Researcher: The target is a nuclear transport factor 2 family protein from Gammaproteobacteria.

Target sequence: MSQNAGTHDLQAVQAILMQYFDGLHRADTQKLSSIFDPHARLYAPGVRRSKKQWLELVANRPVPEALGHPFAYQVLSIELCGEQAMAKVSCPLLGRQFIDYLGLLKEDGDWRIVSKLYADNPFTPLNKTEEKPCHT

Starting nanobody, numbered sequentially: QVKLQESGGGLVQPGESLTLSCAVSVRDFSDVLVGWYRQAPGKQREMVASILDGRYIYYLDSVKGRFTVSRDNTKNTVKLQMNSLKPEDTAIYYCNAAPFEGGDIVSYWGQGTQVTVSS

Structure prediction before any mutation:
């Protein structure tokens, strides 16, 4: 396993996740749009939502930072395998407790979120952030 | 279906008080972020106060100490107590609720209630 390649990819995915949290916290739809693939899909029980539909909801709701809500988003795990990754994150947002599974791909040298699978979960696991290298 | 109904607006003189009320028709009101916004003629709508489960309360700087937001989870209502009213508080006051509906956090608005503070 290449140490330099795995380190850069993990750092890049972690940077995307930090931008995701900041984008949610400030309702920064431009930042969120930049880290999501143009064709990204969002899935929840009973929900199939396009990137555009989701960003419209974000733009039209209260802004957590402006309300003084705590910045309390957490990375629970990251699994990185070559040019694909799955991140599990906790997003306490506007009174809800989301657990998101974010699918990421590296395409043309850039990591982007291509899928968000989520549900409102008041229960948050006590897992730490983990890197699991791809066995190739 | 989410419904919001504001009440309690009116015409008052400077220094007087009003209490606005917002009734919010949702299933799980206790987890719902509710806020009061106002819009004066020719101005952009601005957030005045908001409340989430009693721990997180926001006030616009110009109303701190004069306005108090509170909620009653048994009646699904949020109130805005407005004391020491000034002519610059004249606006249409809107209730906003951000419940979890349709698989995400969705923002809903009431029709507004007029508050007029005469000079």
């Amino acid at each position: 396993m290449s140490q330099n390649a795995g380190t850069h990819d993990l750092q890049a995915v972690q940077a995307i996740l930090m931008q995701y949290f900041d984008g949610l916290h400030r309702a920064d739809t431009q930042k969120l749009s930049s880290i999501f693939d143009p064709h990204a899909r969002l899935y929840a029980p009973g929900v199939r939502r396009s990137k555009k539909q989701w960003l419209e909801l974000v733009a039209n709701r209260p802004v957590p930072e402006a309300l003084g809500h705590p910045f309390a988003y957490q990375v629970l795990s990251i699994e990185l395998c070559g040019e694909q990754a799955m991140a599990k994150v906790s997003c306490p947002l506007l009174g809800r407790q989301f657990i998101d599974y974010l699918g990421l791909l590296k395409e043309d040298g850039d990591w982007r979120i291509v899928s968000k699978l989520y549900a409102d979960n008041p229960f948050t696991p006590l897992n730490k952030t983990e890197e699991k290298p791809c066995h190739t | 279906q989410v419904k919001l109904q504001e009440s309690g607006g009116g015409l008052v003189q400077p220094g007087e008080s009003l209490t606005l009320s917002c009734a919010v028709s949702v299933r799980d009101f206790s987890d719902v972020l509710v806020g009061w916004y106002r819009q004066a003629p020719g101005k952009q709508r601005e957030m005045v106060a908001s409340i989430l489960d009693g721990r997180y309360i926001y006030y616009l700087d110009s109303v701190k100490g004069r306005f108090t937001v509170s909620r009653d989870n048994t009646k699904n209502t949020v109130k805005l107590q407005m004391n020491s009213l000034k002519p610059e508080d004249t606006a249409i006051y809107y209730c906003n609720a951000a419940p979890f509906e349709g698989g995400d956090i969705v923002s809903y608005w009431g029709q507004g209630t007029q508050v007029t503070v005469s000079s």

All structures and effects here are computed, not measured.

If we make S107P, do we lose predicted affinity?

Modeller: Yes, it falls sharply. In CDR3, S107 hydrogen-bonds to the backbone of target N60 and rests against R61. Proline cannot donate a hydrogen bond and restricts the loop, which may explain why no reliable binding pose emerges. We keep serine.

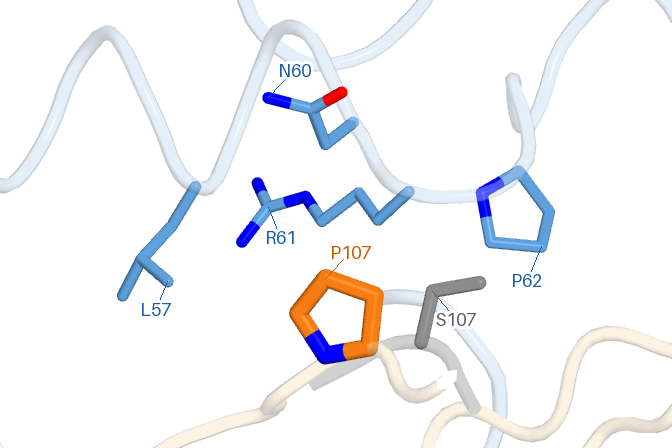
S107P near target L57, N60, R61 and P62, with the old side chain gray, the new one orange and the target blue. Each close-up shows one of several predicted models, with close polar atoms joined by dashes; the text follows the consensus of the predictions, so the two can differ.

Researcher: How would you characterise the impact of F100L on the bound state?

Modeller: It is predicted to be stabilised, and this becomes the baseline. Leucine at this CDR3 position meets the same target residues as phenylalanine: R96, F98 and D120. Its smaller, flexible side chain may let the loop settle better. Binder D31, E101 and D104 gain hydrogen bonds to target R96, R49 and W54 respectively, although binder L33 and G103 lose contacts.

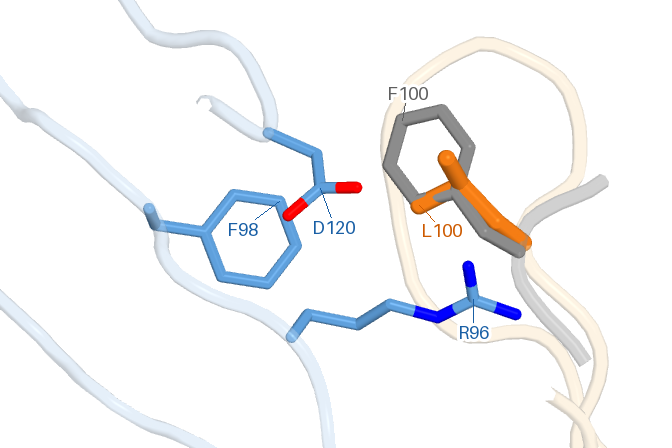
F100L beside target R96, F98 and D120.

Researcher: Comment on whether D31E/Y58S favours or disfavours binding.

Modeller: It favours predicted binding, and both changes join the baseline. In CDR2, tyrosine 58 only packs against target L67, whereas serine also hydrogen-bonds to its backbone. In CDR1, E31 gives up a backbone hydrogen bond and just grazes target R96. The serine bond is a plausible source of the gain, but neither change is tested alone.

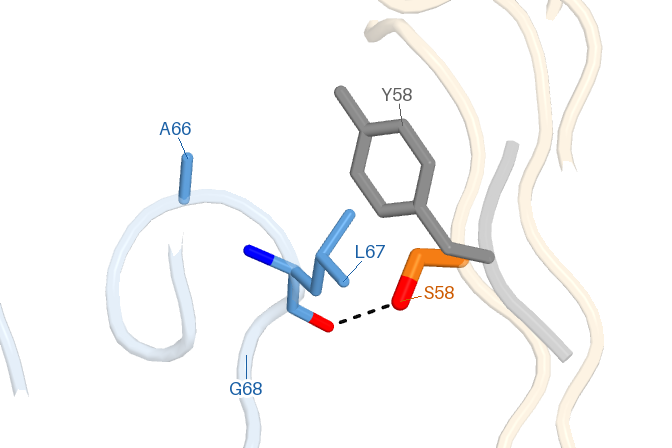
Y58S beside target A66, L67 and G68.

Researcher: Does G102F cost us predicted affinity?

Modeller: No, it stays about the same. This CDR3 residue hydrogen-bonds to target R49 through the backbone, which either amino acid can do, and the ring adds no contact. The baseline keeps glycine.

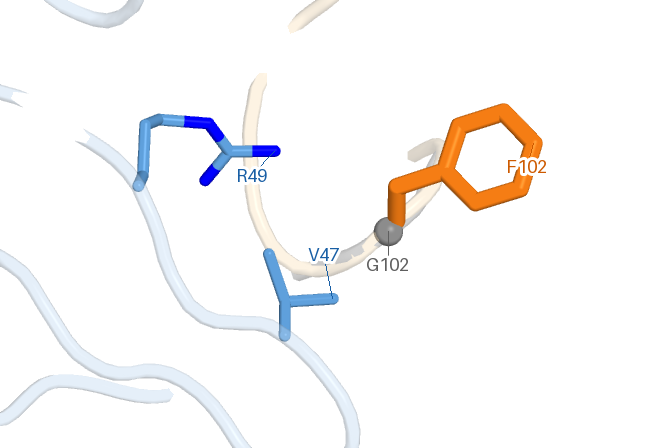
G102F near target V47 and R49.

Researcher: What does A98F/D104E do to the bound state?

Modeller: It is predicted to be severely destabilised, with no credible pose, so neither change stays. Both lie in CDR3. A98 sits against target P62, while D104 hydrogen-bonds to target W54 and Y118, packs against L57 and forms a salt bridge with R61. A bulky ring could crowd the proline, or a longer acid could overshoot its partners.

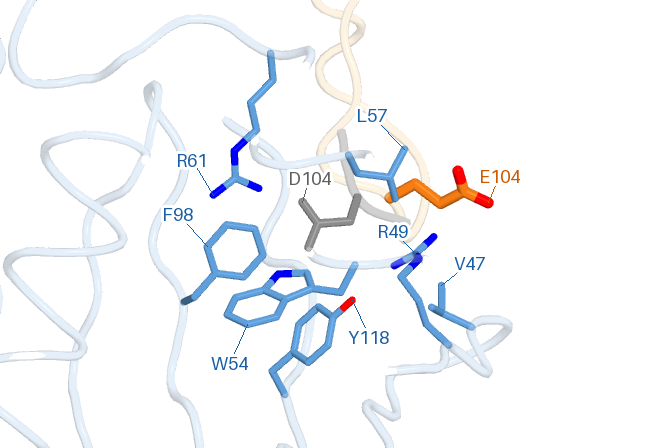
D104E among target V47, R49, W54, L57, R61, F98 and Y118.

Researcher: Does E31D/S58T favour or disfavour binding?

Modeller: Neither, in the prediction, so the baseline stands. D31 regains its backbone hydrogen bond to target R96, and threonine preserves serine's bond to target L67. This suggests that either small hydroxyl side chain serves at 58.

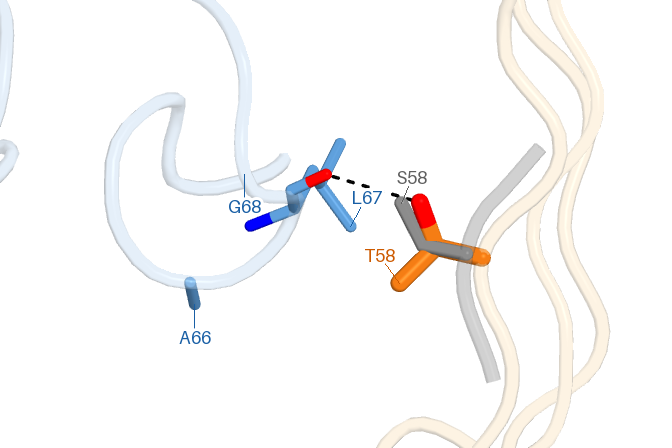
S58T beside target A66, L67 and G68.

Researcher: If we make L33I/Y56R, do we lose affinity?

Modeller: Yes, predicted affinity falls steeply, and we drop both. L33 in CDR1 packs against target P62, L67 and L94, but isoleucine misses L67. Y56 in CDR2 lies against target P70, while arginine finds no lasting partner. Binder D104 also loses target W54 and R61, pairing with R49 instead. Poorer nonpolar packing may be shifting the interface.

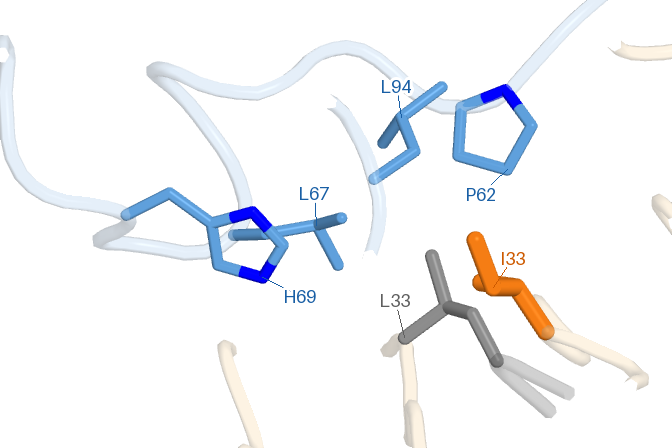
L33I near target P62, L67, H69 and L94.

Researcher: How does Y56S/L100D affect the bound state?

Modeller: The model has it strongly destabilised, so the baseline holds. S56 loses the contact with target P70. D100 gains a salt bridge to target R96 but no longer packs against D120, which may repel it. The new charge pair apparently cannot offset the losses.

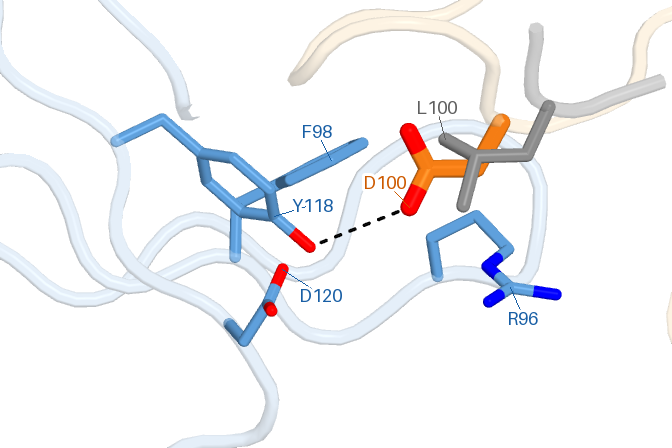
L100D near target R96, F98, Y118 and D120.

Researcher: Comment on L100R/I105Q and binding to the target.

Modeller: It heavily disfavours predicted binding and is set aside. R100 forms a salt bridge with target D120, but leaves F98 and approaches the like charge of R96. I105 in CDR3 nestles among target R61, L93, L94, R96 and F98, of which glutamine keeps only L94. Both changes put polar groups where hydrocarbon seems to fit.

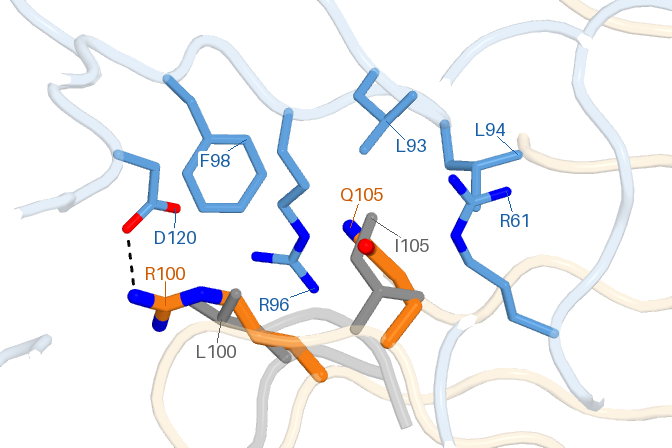
L100R and I105Q among target R61, L93, L94, R96, F98 and D120.

Researcher: Would N96V/G103F lower affinity?

Modeller: Yes, the predicted drop is large, and neither is kept. In CDR3, valine 96 loses asparagine's faint touch on target P62. G103 only skims the target, whereas phenylalanine packs against A44, P45, Y118, A119 and D120. However, binder G102 and D104 lose their hydrogen bonds to target R49 and W54 respectively, so the added bulk may displace the loop.

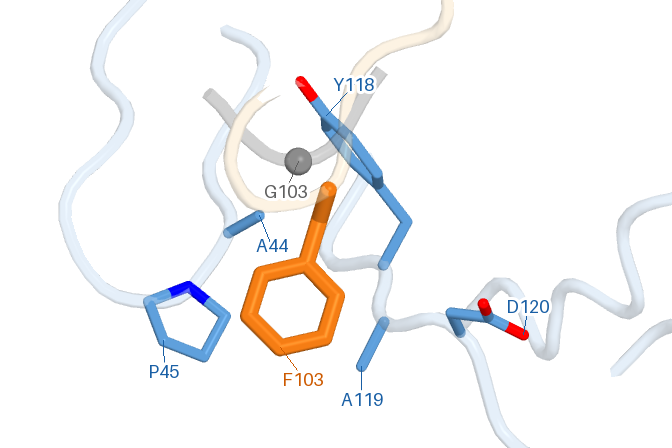
G103F against target A44, P45, Y118, A119 and D120.

Researcher: How would you characterise the bound state with L100K?

Modeller: It is predicted to be much less stable, so leucine stays. Lysine makes a salt bridge to target D120 but loses F98, and binder Y56 leaves target P70. As this change comes alone, it is the clearest sign that nonpolar packing at 100 matters more than a charge pair.

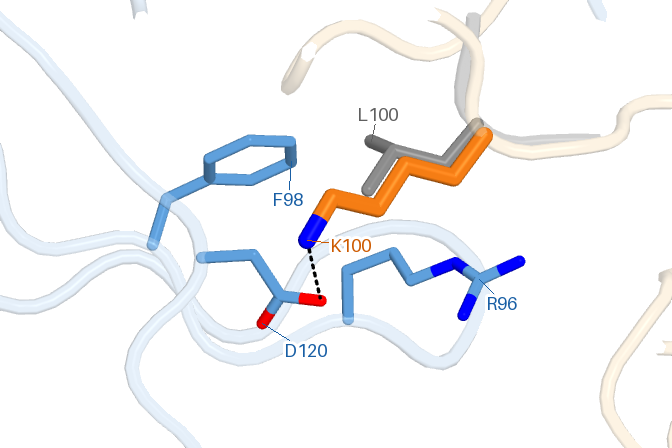
L100K beside target R96, F98 and D120.

Researcher: Is L33I/S58V favourable or unfavourable for binding?

Modeller: It is very unfavourable in the prediction, and we discard it. This time I33 misses target P62. V58 still touches target L67, but lacks the hydroxyl that lets serine or similarly shaped threonine bond to its backbone. Either loss could be responsible.

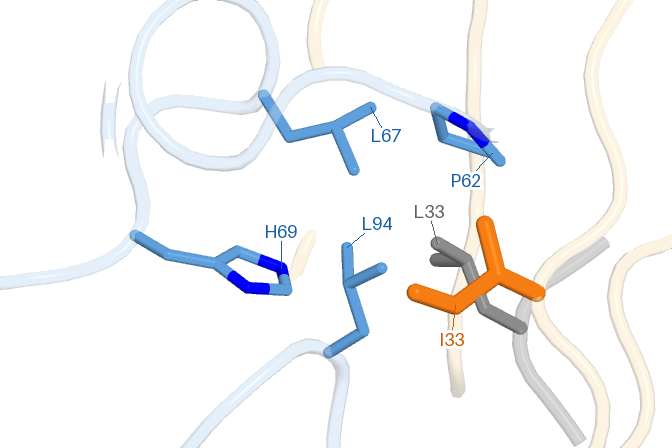
L33I near target P62, L67, H69 and L94.

Researcher: If we make P99E/I105Y, does affinity suffer?

Modeller: Yes, computed affinity falls a long way, so the baseline is unchanged. In CDR3, P99 brushes target R96, while glutamate makes no stable contact. Y105 hydrogen-bonds to the backbone of target L94 but loses L93 and F98, and binder D104 switches its salt bridge from target R61 to R49. Tyrosine may fit poorly, or the loop may need proline's rigidity.

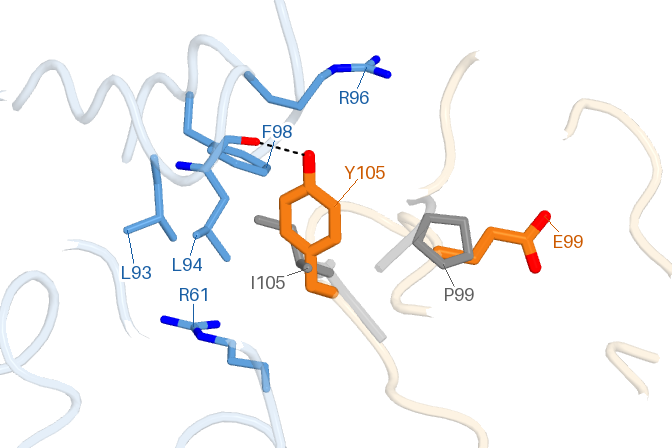
P99E and I105Y with target R61, L93, L94, R96 and F98.

Researcher: What is the impact of L100S/D104I on the bound state?

Modeller: It is predicted to be greatly destabilised, leaving no dependable pose, and we keep neither. Serine is probably too small to replace leucine against target F98, and isoleucine cannot make aspartate's side-chain bonds to target W54, R61 and Y118.

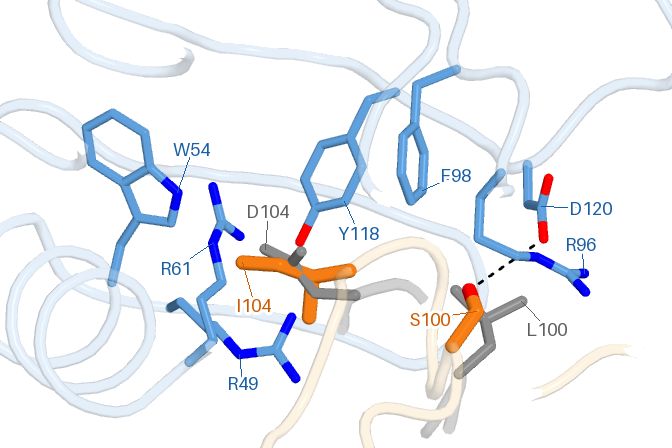
L100S and D104I with target R49, W54, R61, R96, F98, Y118 and D120.

Researcher: Comment on whether V32Y favours or disfavours binding.

Modeller: It disfavours predicted binding, so valine remains. Either residue at this CDR1 position makes only glancing contact with target R96, so the contacts do not explain the decline.

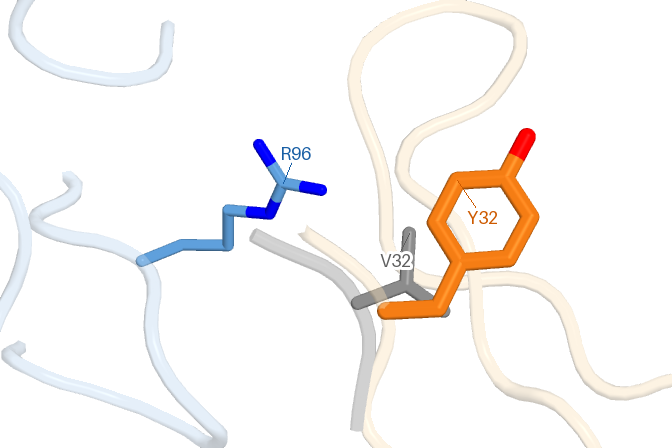
V32Y near target R96.

Researcher: Do we lose affinity with L33V/L100N?

Modeller: Yes, the predicted loss is large, and both are dropped. The shorter V33 keeps target L94 but loses P62 and L67. N100 hydrogen-bonds to target D120 but gives up F98, and binder D104 again leaves target W54 and R61 for R49. Reduced hydrophobic contact at either position could account for this.

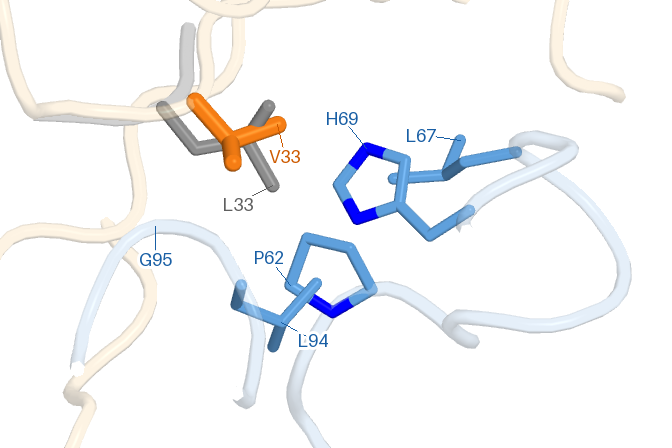
L33V near target P62, L67, H69, L94 and G95.

Researcher: How would you characterise the impact of G102F/V106Q on the bound state?

Modeller: It is predicted to be stabilised, and both enter the baseline. F102 keeps the backbone hydrogen bond to target R49. In CDR3, V106 grazes target L57, while glutamine also lightly touches R49 and R61, where a polar side chain may be better suited. G102F alone makes little difference, so V106Q appears to contribute, by itself or with F102, though such light contacts do not establish how.

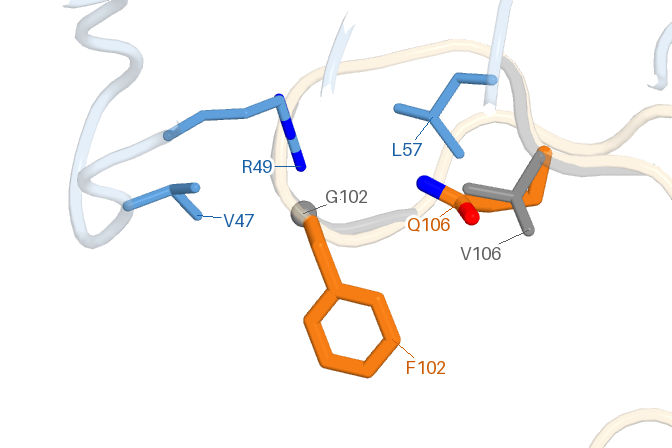
G102F and V106Q near target V47, R49 and L57.

Researcher: Which candidate is best overall, and what does this target want?

Modeller: That last candidate, carrying D31E/Y58S/F100L/G102F/V106Q, has far better predicted binding than the start, with a confidently modelled interface.

Final sequence: QVKLQESGGGLVQPGESLTLSCAVSVRDFSEVLVGWYRQAPGKQREMVASILDGRYISYLDSVKGRFTVSRDNTKNTVKLQMNSLKPEDTAIYYCNAAPLEFGDIQSYWGQGTQVTVSS

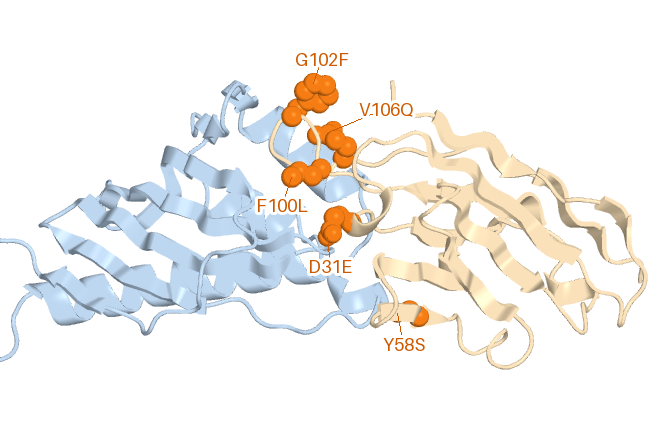
The final complex, with the target pale blue, the binder pale orange and side chains that differ from the start as orange spheres.

The predictions favour a CDR3 with aliphatic side chains, L100 and I105, against the target patch around L94, R96 and F98. Alongside them, keep aspartate at 104 for target W54, R61 and Y118, serine at 107 for the N60 backbone, and a small A98 against P62. Glutamine suits 106, at least alongside F102.

Outside CDR3, they favour leucine at 33 spanning target P62, L67 and L94, tyrosine at 56 against P70, and serine or threonine at 58 for the L67 backbone. Positions 31 and 102 appear more tolerant.

Avoid proline at 107, tyrosine at 32 and lysine at 100. Other polar residues at 100, isoleucine or valine at 33, bulk at 98 or 103, and replacements at 56, 104 or 105 also look unfavourable, though that evidence comes from paired changes. Here, a new salt bridge or hydrogen bond is generally not predicted to repay lost nonpolar packing.